User: The target is an archaeal PRC-barrel domain-containing protein: MAKVFASSLRDMRILTDKGLRVGRIFDMTVDENNGKIETIVVKPESREIAQSLNTDEDGNAVIPFSSVVAVRDYIVVSEKSLAIQRMKSR
The starting binder is a nanobody: EVQLVESGGGLVQAGGSLRLSCAASGSNFVHFLSRWYRQAPGKQRELVASISFRGKTEYVDSVKGRFTISRDNAENTLYLQMNSLKPEDTAVYYCWDLIYNGELYIYWGQGTQVTVSS

Folding the sequences together gives this model.
Amino acid sequence: MAKVFASSLRDMRILTDKGLRVGRIFDMTVDENNGKIETIVVKPESREIAQSLNTDEDGNAVIPFSSVVAVRDYIVVSEKSLAIQRMKSR
Amino acid sequence: EVQLVESGGGLVQAGGSLRLSCAASGSNFVHFLSRWYRQAPGKQRELVASISFRGKTEYVDSVKGRFTISRDNAENTLYLQMNSLKPEDTAVYYCWDLIYNGELYIYWGQGTQVTVSS
Repeated sequence: MAKVFASSLRDMRILTDKGLRVGRIFDMTVDENNGKIETIVVKPESREIAQSLNTDEDGNAVIPFSSVVAVRDYIVVSEKSLAIQRMKSR
Repeated sequence: EVQLVESGGGLVQAGGSLRLSCAASGSNFVHFLSRWYRQAPGKQRELVASISFRGKTEYVDSVKGRFTISRDNAENTLYLQMNSLKPEDTAVYYCWDLIYNGELYIYWGQGTQVTVSS
């Protein structure tokens, strides 16, 4: 997996489908073979959010792009998918 | 499938201007991030300019003040306005677009030649 250098996306906010503020995009990971974005790397809104998600070595949350349910002015992720991801990380 | 088609390249004298276009085929897209890259003969492809979902722009230092990236979301078209062109701007210019349509993918155009004569 390679990272997209996406510093210009860092103003994009991520919320859940119930309005919880998750954080801001830091970067994304891409499958170099087909150009598909696999994960969003997120600076979490709070320590509580970070603890409920999978995190990388730098403390950023790693969210599968399959959790995204809508894109408007911001990215909306499913709380159900986050709970599944959170359970796996424990 | 999305296809990106560049146009607007050509031969121009130093000090002149060109406007590149990159049209994306299809509809109902969200453009997360759009970029122009260029590749001069014998050199690696380099980032020239980018524009984010919310319109935040970034430029490589060598083009700041001369080039302007913009996007028309209604027409699904990315632009690069190139003013005060220099011979060192000679390259093949590629559009690059990170597009959401249920999934998020990176797309590349096939490139358009820009040649700046002195």
Where do they meet?

Expert: Numbering each chain sequentially, the binder's CDR1 and CDR2 cover target residues around L9, M12 and V71, while CDR3 runs along target N34 to I37 and reaches F65. All structures and outcomes here come from computation, not experiment.

User: Classify the binder variant R35→V, L104→F, I106→H as affinity-enhancing, affinity-reducing or neutral.

Expert: Predicted to be strongly affinity-reducing, with no reliable pose. Valine cannot reproduce binder R35's hydrogen bond to the target F5 backbone. Binder L104 and I106 normally pack around target I37, where rings may fit poorly. The start remains the current lead.

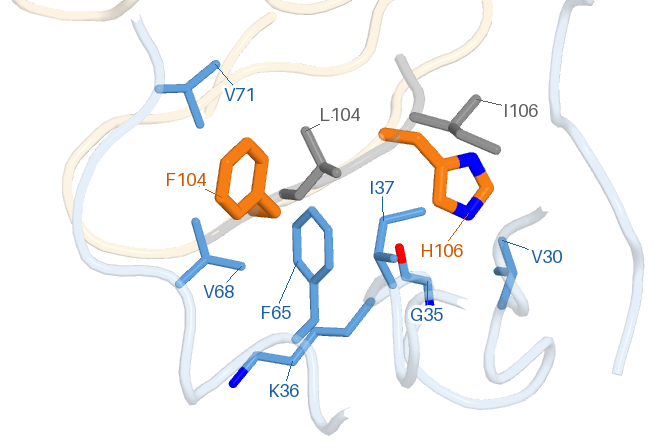
L104→F and I106→H near target G35, I37 and F65, with old side chains gray, new ones orange and target residues blue. Each close-up shows one of several predicted models, with close polar atoms joined by dashes; the text goes by what most predictions agree on, which may be fewer bonds.

User: Do R54→K and E103→D make a better binder?

Expert: No, it is predicted to be about the same, so neither is kept. In CDR2, lysine preserves the hydrogen bond to the target D73 backbone and packs there instead of on D11. In CDR3, the shorter aspartate still touches target K36 but loses the salt bridge.

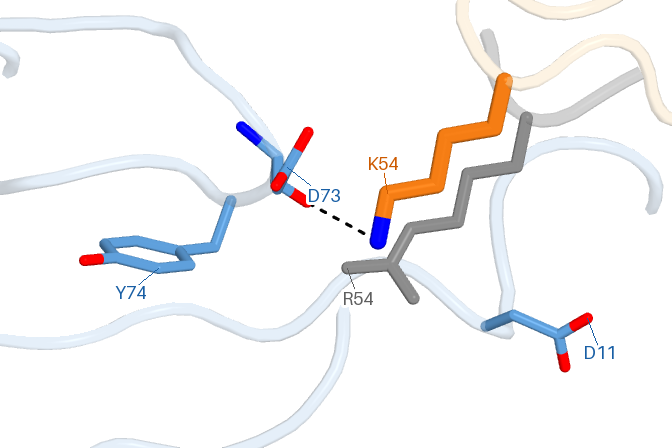
R54→K beside target D11 and D73.

User: Categorise S50→L with R54→A.

Expert: Sharply affinity-reducing in the prediction. Leucine may crowd target S8, which binder S50 only grazes, and alanine lacks arginine's reach toward target D11 and D73. With no dependable pose, either could be responsible.

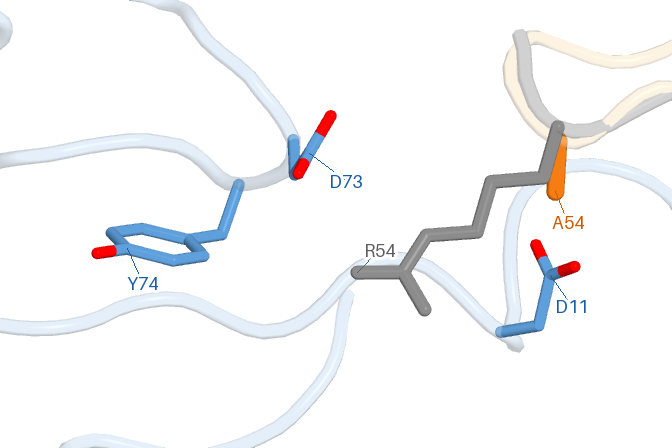
R54→A overlaid on the earlier pose, near target D11 and D73.

User: How would you classify F32→I with Y105→F?

Expert: As heavily affinity-reducing, by prediction; the binder finds no clear placement. Binder F32 in CDR1 contacts target M12, M28, V71 and I75, while binder Y105 lies along target N34 to K36. Isoleucine's branching or the missing hydroxyl might matter.

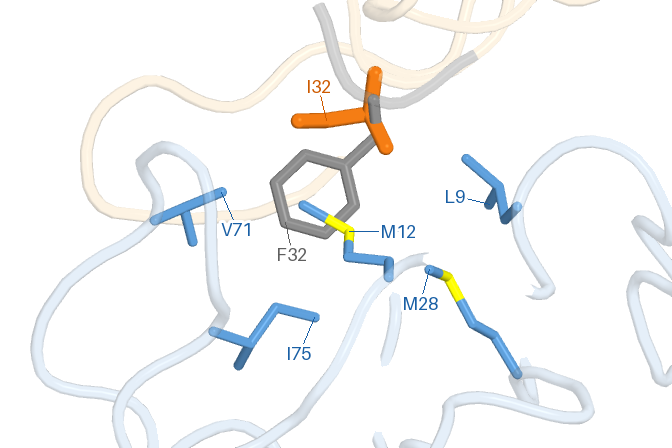
F32→I among target M12, M28, V71 and I75.

User: Do S52→W, F53→R and E58→Q improve the binder?

Expert: No, the prediction is far worse, and the pose uncertain. Binder S52 and E58 hydrogen-bond to target S8 and S7, and binder F53 rests on target M12, R72 and D73. Tryptophan may be too large, and arginine may be repelled by target R72.

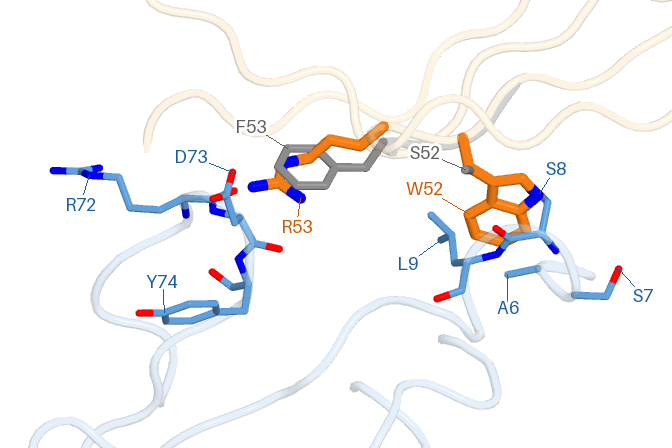
S52→W and F53→R overlaid on the earlier pose, near target S8, R72 and D73.

User: Which category fits L33→Q with Y105→D?

Expert: Affinity-reducing, with a large predicted drop and no trustworthy pose. Glutamine puts a polar group where binder L33 meets hydrophobic target L9, and aspartate removes the ring covering target N34 to K36. Both plausibly cost packing.

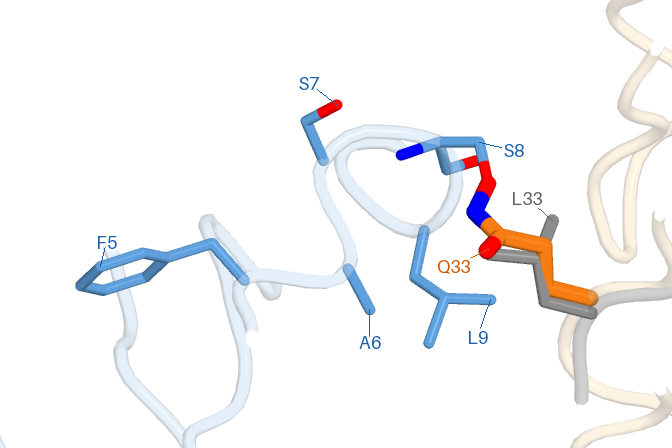
L33→Q near target A6 and L9.

User: Classify L33→F with Y105→F.

Expert: Strongly affinity-reducing as modelled, without a settled pose. Phenylalanine is hydrophobic but may be too bulky against target L9. Y105→F now features in two steep declines, though never alone.

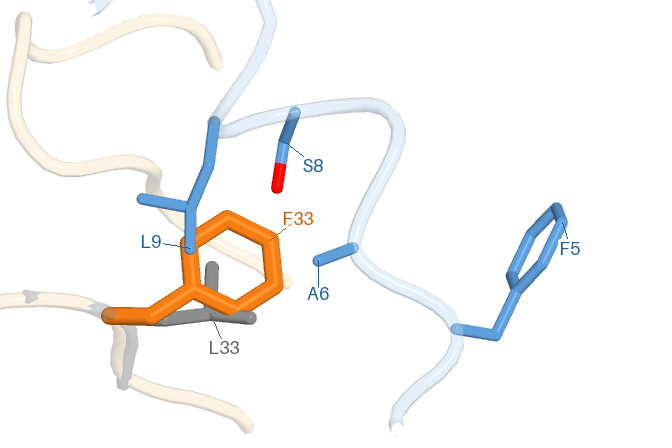
L33→F overlaid on the earlier pose, near target A6 and L9.

User: Is the binder better with F32→L and E58→Y?

Expert: Yes, it is predicted to be better, and becomes the current lead. Binder L32 keeps target M12 and V71 but gives up M28 and I75, and binder Y58 loses the contacts with target S7 and S8. Meanwhile, binder F53 trades target R72 for L9, binder L98 gains target M28, and binder E103 packs less on target K36. Hydrophobic repacking may help, but the contacts don't clearly explain the gain.

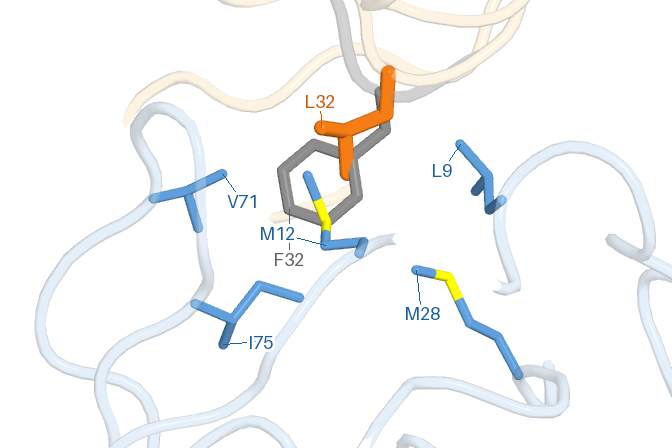
F32→L among target L9, M12, M28 and V71.

User: Categorise L32→N with Y100→A.

Expert: Predicted to be severely affinity-reducing, with no convincing pose. Asparagine brings polarity to target M12 and V71, and alanine removes the CDR3 ring lying on target F65 and V71. Both probably weaken hydrophobic contact.

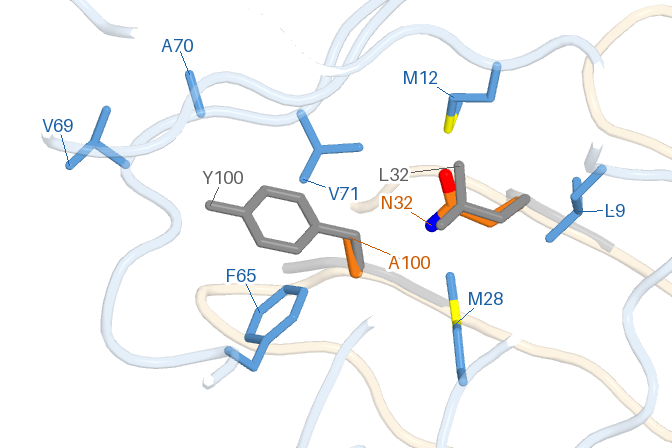
L32→N and Y100→A overlaid on the earlier pose, near target M12, F65 and V71.

User: How do you classify R35→W with Y100→M?

Expert: As markedly affinity-reducing in the model, which cannot place the binder reliably. Binder R35 hydrogen-bonds to the backbone of target V4 and F5, which tryptophan is unlikely to match. Methionine offers target F65 no flat ring.

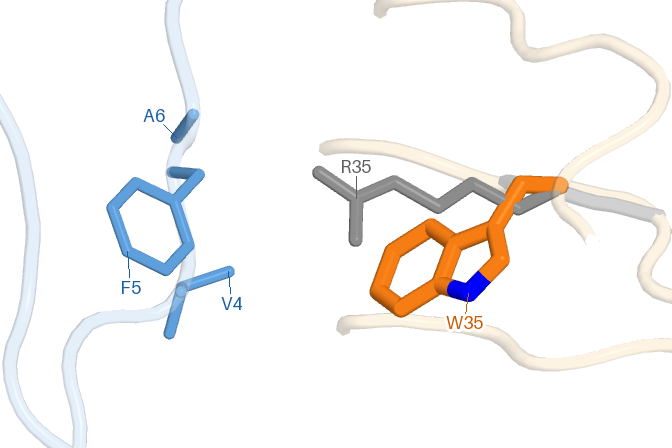
R35→W overlaid on the earlier pose, beside target V4 and F5.

User: Do S50→N and Y58→K make a better binder?

Expert: Yes, a better one by prediction, and both join the current lead. Binder N50 hydrogen-bonds to target S8, which serine only brushed. Binder K58 lightly touches target S7, where tyrosine had no stable contact. The new bond is the likelier cause, though it isn't isolated.

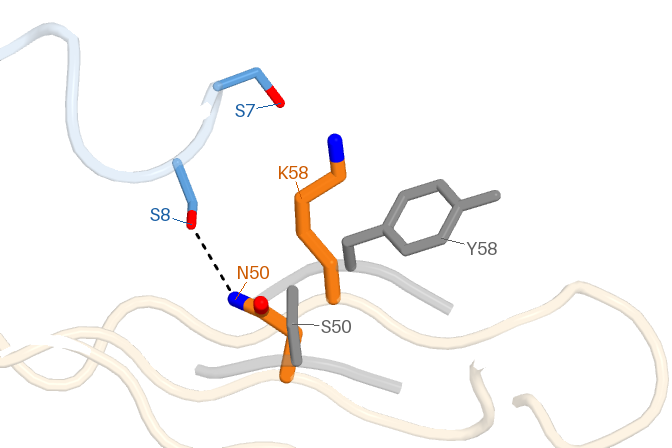
S50→N and Y58→K beside target S7 and S8.

User: Categorise N50→S, K58→E and E103→D.

Expert: Affinity-reducing, the prediction says, so the current lead stands. Serine loses the hydrogen bond to target S8, glutamate only skims target S7 and S8, and aspartate touches target K36 without a salt bridge. Since E103→D appeared in a neutral round, the CDR2 edits may matter more.

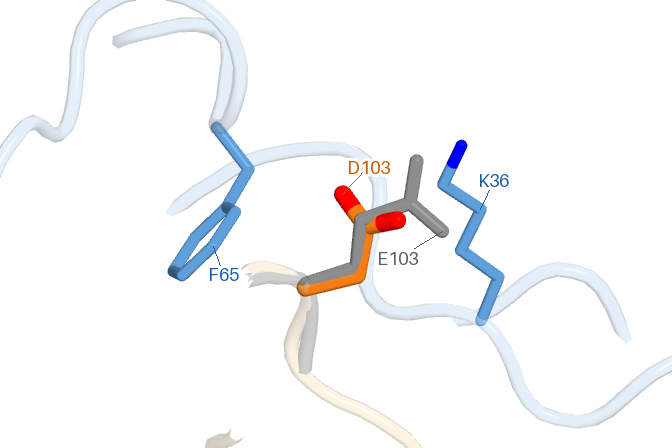
E103→D near target K36 and F65.

User: Classify V30→F, S52→T and N101→R on the binder.

Expert: Predicted to be affinity-enhancing; all three enter the current lead. Binder F30 packs on target V71 and R72, where valine scarcely reached V71. Binder T52 turns a light touch on target S8 into packing on S8 and L9, while position 101 still makes no lasting contact. Binder L32 shifts from target V71 to L9, binder Y100 adds target A70, and binder R54 loses a salt bridge to target D11. Fuller packing probably outweighs that loss.

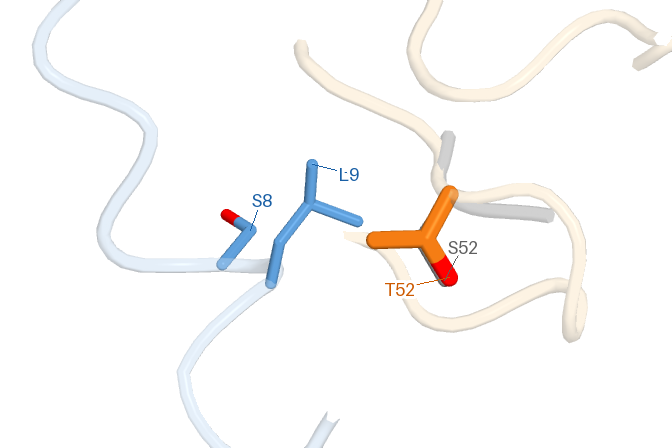
S52→T against target S8 and L9.

User: Does T52→S with Y100→L improve the binder?

Expert: No, it is predicted to be much worse, with an unresolved pose. Serine drops threonine's methyl by target S8 and L9, and leucine replaces the ring spanning target F65, A70 and V71. Earlier leads tolerate serine, so suspicion falls on Y100→L.

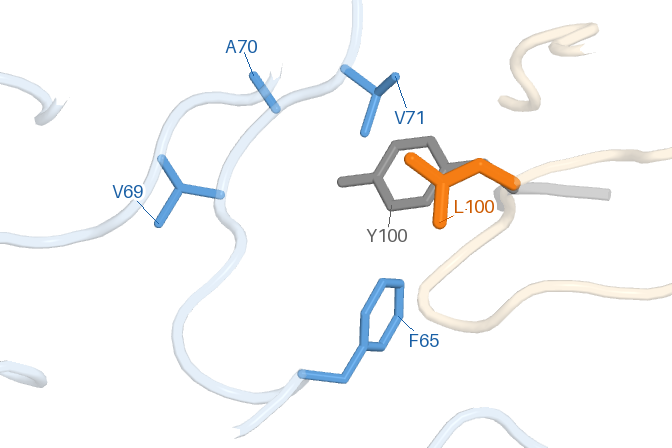
Y100→L near target F65, A70 and V71.

User: Which category suits L33→Q with Y105→G?

Expert: Affinity-reducing, by a wide predicted margin and with no firm pose. Binder L33 now packs on target A6 and L9, seemingly poor partners for glutamine. Glycine leaves no side chain to cover target N34 to K36.

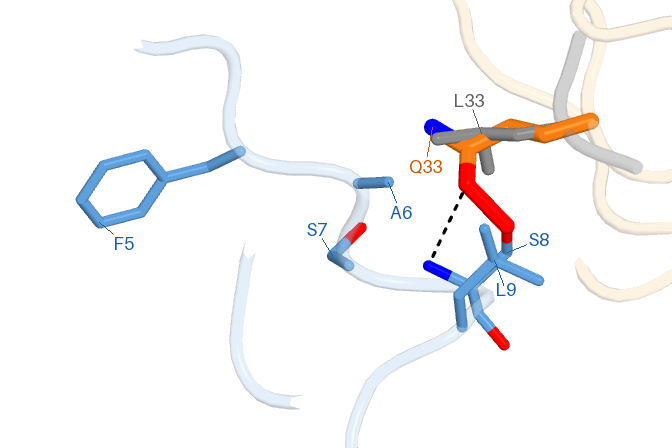
L33→Q beside target A6 and L9.

User: Classify L98→N, Y100→G and L104→F.

Expert: Strongly affinity-reducing in the prediction, with no credible placement. Both binder leucines pack on target M28 and I37, and binder Y100 covers target F65, A70 and V71. Adding polarity, deleting a ring and adding bulk probably disrupts this hydrophobic cluster.

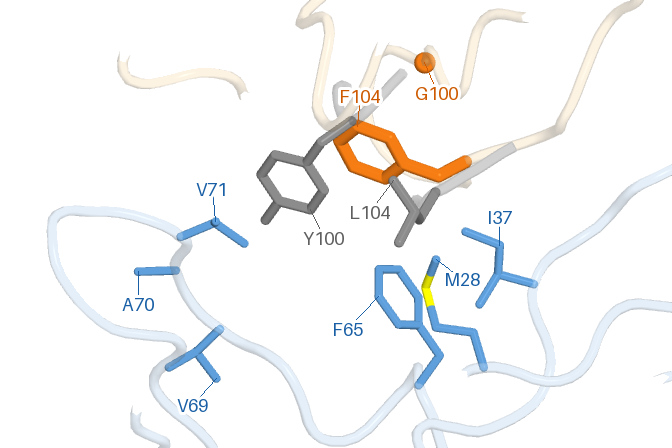
L104→F and Y100→G near target M28, I37, F65 and V71.

User: Which design is best overall?

Expert: The one carrying V30→F, F32→L, S50→N, S52→T, E58→K and N101→R, predicted to bind far better than the start, with a confidently modelled interface: EVQLVESGGGLVQAGGSLRLSCAASGSNFFHLLSRWYRQAPGKQRELVANITFRGKTKYVDSVKGRFTISRDNAENTLYLQMNSLKPEDTAVYYCWDLIYRGELYIYWGQGTQVTVSS

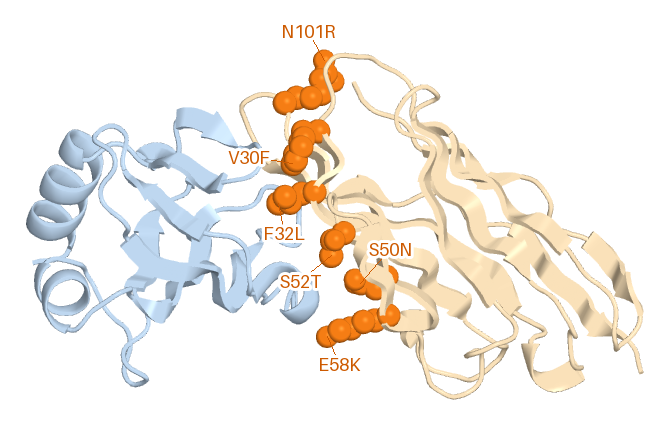
The final complex, with the target pale blue, the binder pale orange and side chains that differ from the start as orange spheres.

User: What does this target want from a binder?

Expert: The predictions favor hydrophobic cover for target L9, M12 and V71, supplied by binder F30, L32, L33 and F53, with a compact T52 alongside. In CDR3, they favor aliphatic L98, L104 and I106 around target I37, the last two also making backbone hydrogen bonds, plus tyrosines at 100 and 105 and W96 against target V4.

The favored polar links run from binder R35 to the target V4 and F5 backbone, binder N50 to target S8, and binder E103 to target K36, though that salt bridge seems less essential. Binder positions 58 and 101 make little contact.

The predictions disfavor replacing binder R35, Y100 or Y105, putting polar residues at 32, 33 or 98, and placing large rings at 33, 52 or 104. Every round combines edits, so these preferences for individual positions remain inferences.